Biochemist: The target is an ATPase from Moraxella, possibly just one domain of it: MKSTDFSKLGLHFQAPLWQAFYDDKVIQACVTSVFCFDETYYRLKQAWQALADEHEQTDWLINLFNHLYEHSAIPTVLVRGMSEPEYFASKDGMPARIEFAHGFFQSALHEISHWCVAGTKRRGLHDFGYWYCPDGRDEITQRQFEQVEIKPQAIECLLSLALGRHFYVSADNLNANFDTSNSTFATDVYAQAYAHLKNPHALPHRLSLDAKRLLWVFLDMNMPKLDKCHFADKSLTI

The starting minibinder is: MIIIILERQISDDTTLELELRFDDENNLYKYDFDVSSFPDKDLKKIKKLIFQVDIALSKPMAIEEVLKELKKLGFKIKEIKE

Predicted structure:
Amino acid sequence: MKSTDFSKLGLHFQAPLWQAFYDDKVIQACVTSVFCFDETYYRLKQAWQALADEHEQTDWLINLFNHLYEHSAIPTVLVRGMSEPEYFASKDGMPARIEFAHGFFQSALHEISHWCVAGTKRRGLHDFGYWYCPDGRDEITQRQFEQVEIKPQAIECLLSLALGRHFYVSADNLNANFDTSNSTFATDVYAQAYAHLKNPHALPHRLSLDAKRLLWVFLDMNMPKLDKCHFADKSLTI
Amino acid sequence: MIIIILERQISDDTTLELELRFDDENNLYKYDFDVSSFPDKDLKKIKKLIFQVDIALSKPMAIEEVLKELKKLGFKIKEIKE
Repeated sequence: MKSTDFSKLGLHFQAPLWQAFYDDKVIQACVTSVFCFDETYYRLKQAWQALADEHEQTDWLINLFNHLYEHSAIPTVLVRGMSEPEYFASKDGMPARIEFAHGFFQSALHEISHWCVAGTKRRGLHDFGYWYCPDGRDEITQRQFEQVEIKPQAIECLLSLALGRHFYVSADNLNANFDTSNSTFATDVYAQAYAHLKNPHALPHRLSLDAKRLLWVFLDMNMPKLDKCHFADKSLTI
Repeated sequence: MIIIILERQISDDTTLELELRFDDENNLYKYDFDVSSFPDKDLKKIKKLIFQVDIALSKPMAIEEVLKELKKLGFKIKEIKE
């Protein structure tokens, strides 16, 4: 089975929608109420514009996420893991920990996106309370997996595009036991991403607070890879 | 907007709470679980039940259908806030 490239669906995310999100005063207040735009933040912003290497971009993402969240009200850190992703809830005064697999940038965004979708109480559970059963594929159909992945991958799509990165749906894990040629999954992911961007405050497509915050920050970081004319001059940032 | 809190007993030691939030059209727009303390032996049961809820609620649904699906999963209404 081959992956379908749906990145062209992102072309429907017109610059005015991105600009409206970036200029939204409610979103800006949501970000500035919790994040400090200090020397480290601006150093990370400046560094991003010159980075092209995958490993360096991944280190940058870890540094940015941890700068924003390690000392926040609910401390959380992003960490390279081994071959499998894992989330550890805060315990014994230690921050919660998002471990992403293989050290890849998109693997980190994927786990961050699940973290964004998870409710605040659900973040008190190992792996956000997701059940994983290596022997239980007969208990979980490909369609059921797709149903629960639409929202996390829609967030990953927005975060990827905001940083000027290419996004593919994560269909490769979905091919192990089942033919997905009739699936609408990729279309559903892009449609959900569009709905979030167009209606970030309104039900039923409201973004979580951390999704709003990270999407805004990512837009703020990647002005040169997006047309600067479509986003505020960086001297006019909040 | 309506907030409904449901609960389901997992074991003698563990009760899982589920909070639902409905918009002014009575469509489900958000849910979250509360599992503040439990023995390690119950973790797998909690995760399996959470996954069943995630599947059941993966589509937009009105309040009556939501409650019907959750009753099938053994949840009981604990509180309704309007």

Structural biologist: Every structure and outcome here is computed rather than measured, with each effect judged from a predicted interface.

Biochemist: Binder V35, on strand 3, rests against target L125. Is V35A a predicted upgrade or downgrade?

Structural biologist: An upgrade, and this mutant becomes the reference. Alanine still touches L125 and adds target G124, although binder K47 stops packing against target H126. A smaller side chain may let the strand settle closer to this target loop.

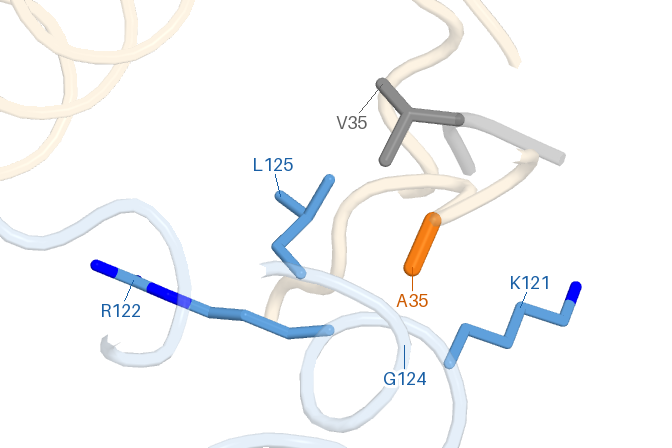
V35A beside target K121, R122, G124 and L125, with the old side chain gray, the new one orange and target residues blue. Only one of the repeated predictions is pictured each time, with dashes for its possible hydrogen bonds; the description keeps to bonds found in a majority of the models.

Biochemist: Binder D32, on the same strand, touches target G119 and K121 and hydrogen-bonds to the backbone of T120, K121 and R122. Is D32E predicted to strengthen or weaken binding?

Structural biologist: To weaken it greatly, so we keep aspartate. The mutant has no reliable docked position. Since the charge is unchanged, length is the likely problem: an extra methylene would carry the carboxylate past the backbone groups at the start of that target helix.

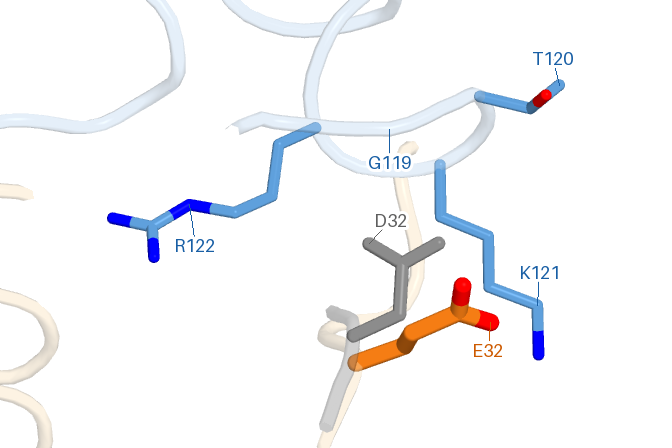
D32E with target G119, T120, K121 and R122.

Biochemist: Binder F38, in a loop, lies against target L125. If we make F38Y, do we lose predicted affinity?

Structural biologist: Yes, it falls, and the reference stands. Tyrosine keeps L125, reaches target H126 and hydrogen-bonds to its backbone. Those contacts look favorable and don't explain the loss in this sequence.

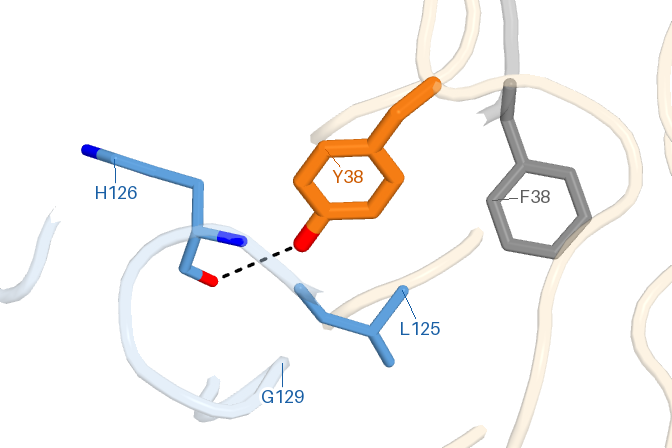
F38Y with target L125, H126 and G129.

Biochemist: Binder Y29 touches target L203 and hydrogen-bonds to R206, while binder D32 holds the target backbone from T120 to R122. Is Y29M/D32M worth synthesizing for tighter binding?

Structural biologist: No, it is predicted to bind far worse, so neither swap stays. No convincing complex emerges. Methionine can replace neither the tyrosine's ring nor the aspartate's carboxylate. Given D32E, losing aspartate could be enough, but the swaps came together and can't be separated.

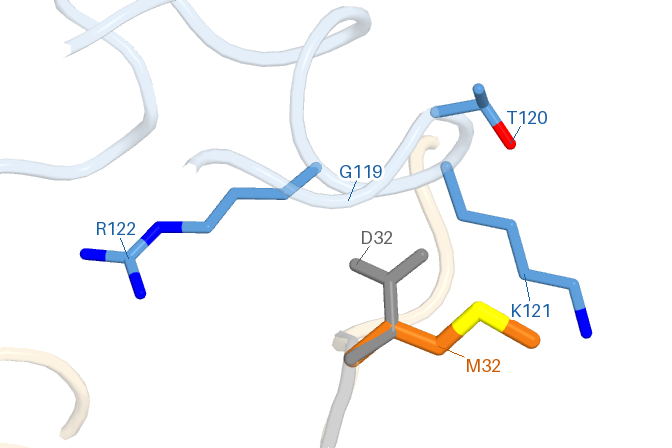
D32M, with the mutant overlaid on the reference pose, beside target G119, T120, K121 and R122.

Biochemist: In the reference, binder D34 only grazes target K121, and binder I55, on helix 1, packs against target Q144 and V148. What's the computed verdict on D34A/I55V?

Structural biologist: Beneficial, and both swaps enter the reference. A34 packs against K121, while V55 keeps Q144 and gives up V148. Binder D54 now touches V148, and binder F38 reaches target H126. Trimming these side chains may allow a closer fit, though neither swap can take the credit alone.

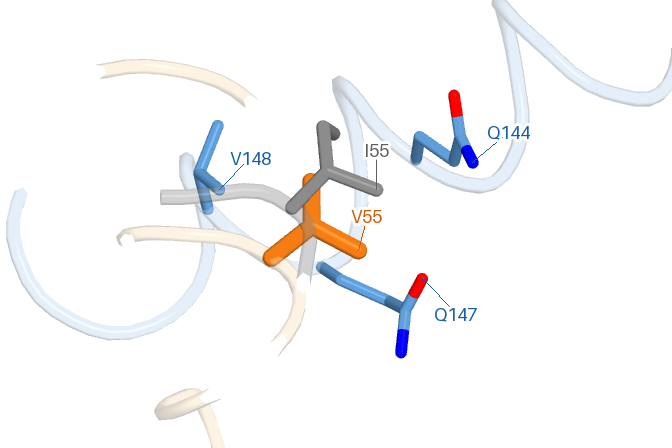
I55V with target Q144, Q147 and V148.

Biochemist: Binder D54 forms a salt bridge with target R122 and touches V148. Any predicted binding penalty from D54E?

Structural biologist: Yes, a penalty, so aspartate stays. Glutamate keeps both interactions, leaving the contacts no help in explaining it. Perhaps the longer, more flexible side chain costs more to hold in place.

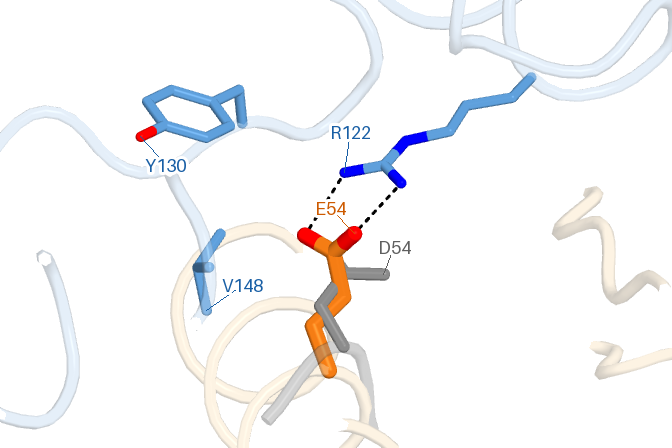
D54E with target R122, Y130 and V148.

Biochemist: Binder F51, also on helix 1, sits among target W131, Q144, F145 and V148. Would F51Y be an upgrade or a downgrade in the predictions?

Structural biologist: A large downgrade, and we keep phenylalanine. Tyrosine retains W131 and V148 and hydrogen-bonds to the F145 backbone, but loses the packing against Q144 and F145. This largely nonpolar pocket probably can't accommodate a hydroxyl without displacing the ring.

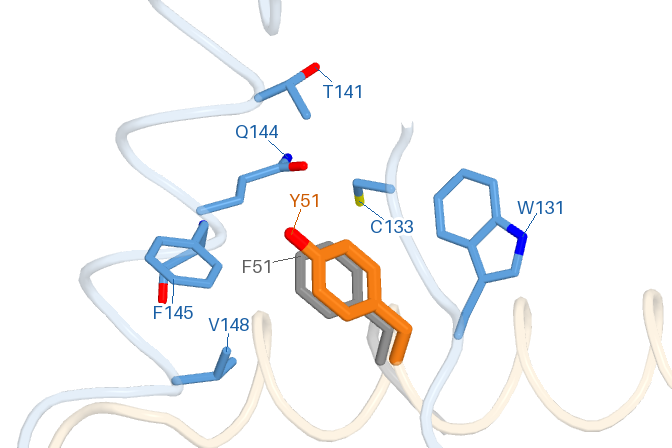
F51Y with target W131, C133, T141, Q144, F145 and V148.

Biochemist: Binder E19, on strand 2, makes a salt bridge with target K121 in the reference. Should E19V strengthen or weaken modelled binding?

Structural biologist: It is predicted to weaken it, so the reference is unchanged. Valine makes only glancing contact with K121. It suits a strand well, but has no charge to pair with the lysine, which likely accounts for the loss.

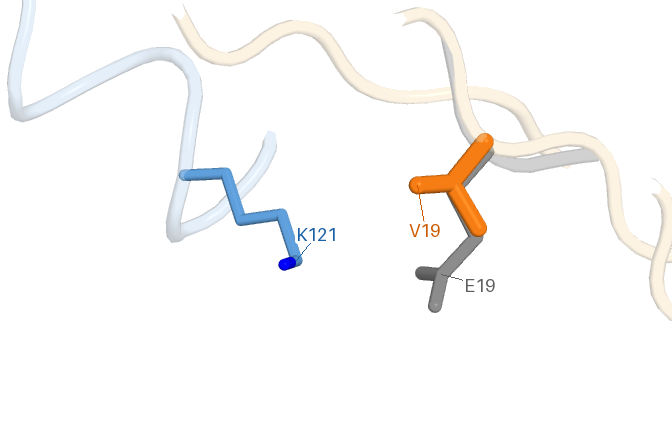
E19V with target K121.

Biochemist: And if we make E19A, starting from the same glutamate paired with target K121, do we lose computed affinity?

Structural biologist: Yes, it drops, and E19 stays. Alanine has no lasting contact with the target, and a new salt bridge between binder K44 and target E139 doesn't compensate. Valine and alanine differ in shape yet both fall short, which points to the missing charge.

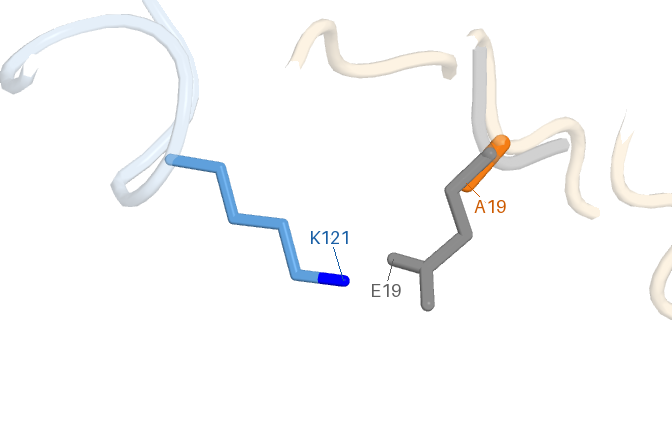
E19A with target K121.

Biochemist: Binder A34 touches target K121. Binder K47 forms a salt bridge with target D127, hydrogen-bonds to H126 and lies along G129, Y130 and W131. Is A34D/K47F worth making for tighter binding?

Structural biologist: No, it is expected to bind worse, and we take neither swap. D34 still touches K121, but F47 keeps only G129, and binder F38 loses target H126. The lysine's lost interactions are a plausible cause, although the restored aspartate may contribute.

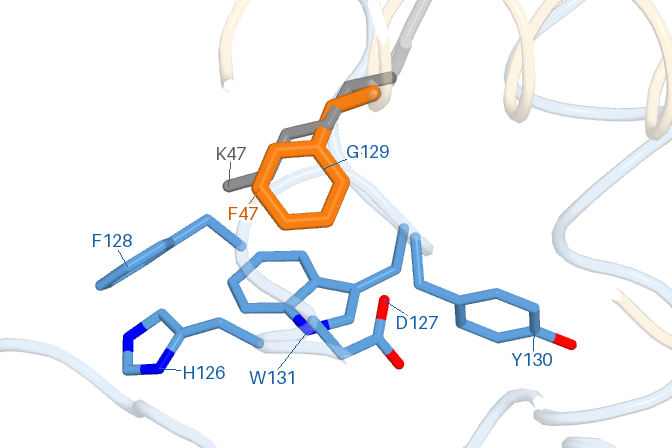
K47F with target H126, D127, F128, G129, Y130 and W131.

Biochemist: Back to binder F51, nestled against target W131, Q144, F145 and V148. What's the predicted verdict on F51L?

Structural biologist: Detrimental, so F51 remains. Leucine merely brushes W131 and loses the rest. Being hydrophobic apparently isn't enough. Together with F51Y, this suggests a pocket that needs the reach of an aromatic ring without a polar tip.

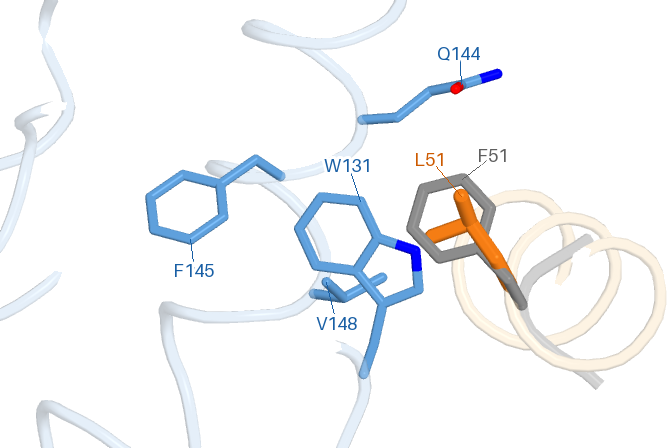
F51L with target W131, Q144, F145 and V148.

Biochemist: Binder V55 rests on target Q144. Any modelled binding penalty from V55G?

Structural biologist: Yes, a heavy one, and valine stays. The prediction no longer places the binder with any confidence. Glycine removes the side chain that meets Q144 and tends to destabilize helices, so both the packing and the binder's own structure may suffer.

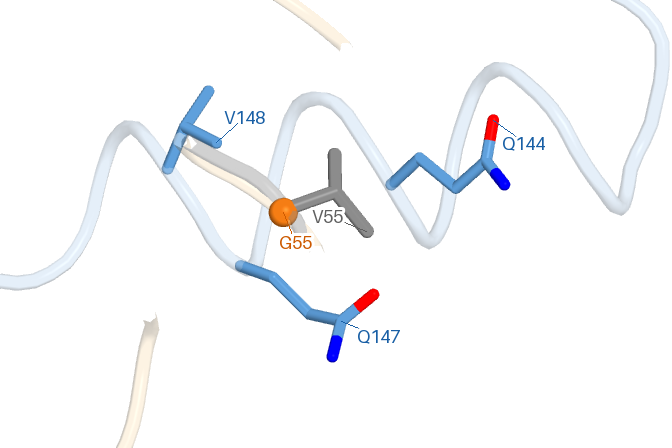
V55G, with the mutant overlaid on the reference pose, beside target Q144, Q147 and V148.

Biochemist: Binder K47 pairs with target D127, hydrogen-bonds to H126 and contacts G129, Y130 and W131. Is K47L on its own a predicted upgrade or downgrade?

Structural biologist: A steep downgrade, so we keep lysine. No dependable binding arrangement is found. Lysine offers a long hydrocarbon stem to lay along the target loop and a positive tip for D127. Leucine, like the earlier phenylalanine, lacks that combination, which is probably what this site needs.

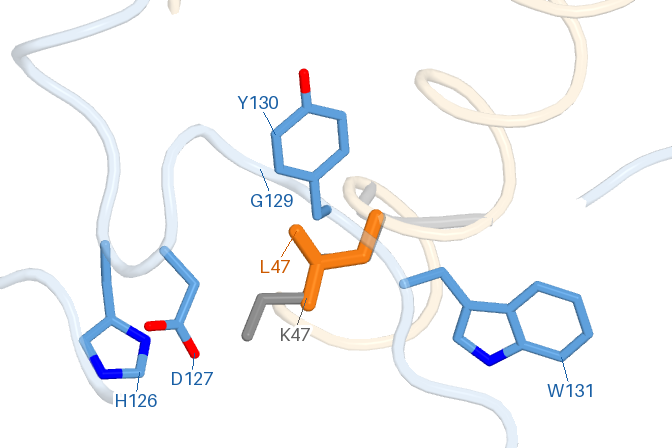
K47L, with the mutant overlaid on the reference pose, beside target H126, D127, G129, Y130 and W131.

Biochemist: Binder D23, in a loop, touches target L203. Is D23L predicted to strengthen or weaken binding?

Structural biologist: To weaken it sharply, and D23 stays. Leucine still touches L203, binder L28 gains target L203 and P204, and binder K48 pairs with target E139. However, binder Y29 loses its packing on L203 and R206, and binder F51 loses target W131. Aspartate may shape the loop, so that replacing it shifts the wider interface.

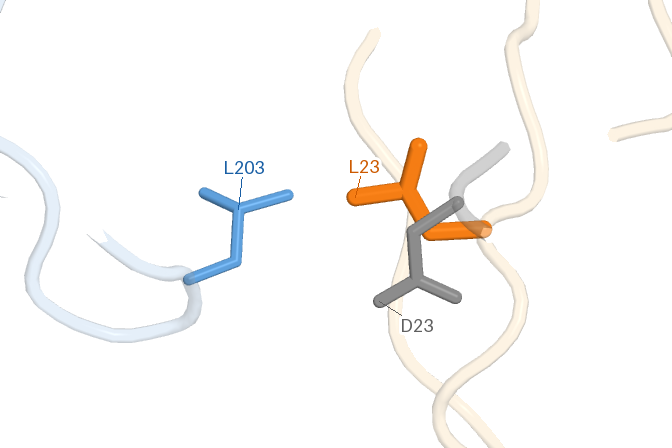
D23L with target L203.

Biochemist: Binder F38 now touches both target L125 and H126. If we make F38Y in the current reference, do we lose predicted affinity?

Structural biologist: No, we gain it, and this mutant becomes the reference. Tyrosine keeps both contacts and hydrogen-bonds to the H126 backbone, while binder K47 gives up its hydrogen bond to that residue. The tyrosine made these same contacts when it lowered predicted binding earlier, and the sequences differ only by D34A/I55V. That pair may position the loop better for tyrosine, though the contacts don't settle the mechanism.

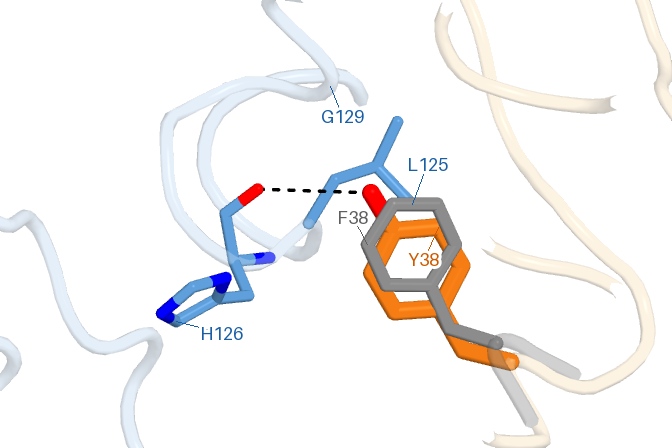
F38Y with target L125, H126 and G129.

Biochemist: Binder I5, on strand 1, has no consistent target contact, and binder N27, in a loop, just skims target L203. Is I5T/N27E worth synthesizing for tighter binding?

Structural biologist: No, predicted binding is worse, so the reference holds. T5 remains clear of the target and E27 still only skims L203, so the contacts offer no explanation. Either swap might disturb the binder's own fold.

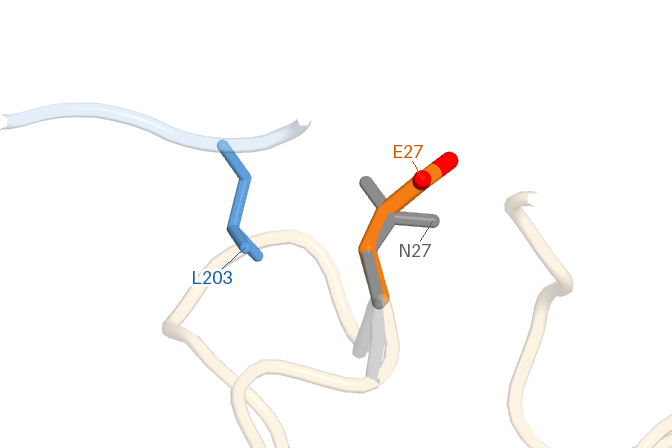
N27E with target L203.

Biochemist: Which design comes out best overall?

Structural biologist: The one carrying D34A/V35A/F38Y/I55V. It has a confidently modelled interface and is predicted to bind far better than the starting design. Its sequence is: MIIIILERQISDDTTLELELRFDDENNLYKYDFAASSYPDKDLKKIKKLIFQVDVALSKPMAIEEVLKELKKLGFKIKEIKE

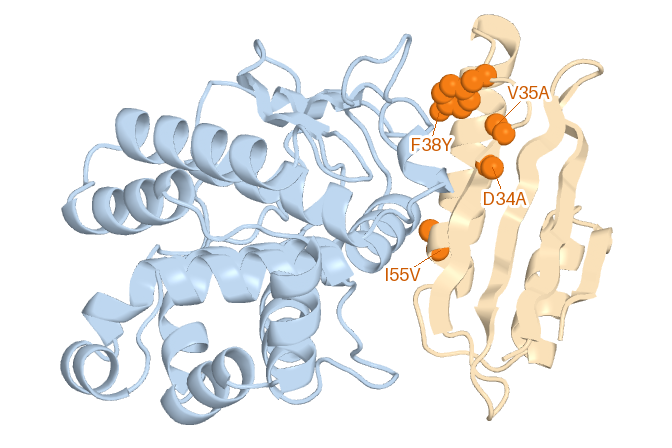
The whole final complex, with the target pale blue, the binder pale orange and side chains that differ from the start shown as orange spheres.

Biochemist: So what does this target want from a binder?

Structural biologist: The predictions favor a precise fit around the target's stretch from G119 to W131. On the binder, that means a short aspartate at 32 for the backbone of target T120 to R122, glutamate at 19 for K121, aspartate at 54 for R122, and lysine at 47 for D127 and the loop beyond. Binder position 51 does best with phenylalanine, filling the pocket of target W131, Q144, F145 and V148. Near target L203, the predictions favor keeping binder D23, with Y29 alongside, although Y29 was never changed alone.

They also favor modest side chains at the binder's close approaches: alanine at 35, and alanine at 34 together with valine at 55. Tyrosine at 38 helps only with that pair present. They argue against lengthening the aspartates at 32 and 54, putting hydrophobic residues at 19, 23 or 47, giving 51 a hydroxyl or a smaller side chain, and placing glycine at 55. An added hydrogen bond does not by itself improve predicted binding, so each swap needs judging in the sequence that will carry it.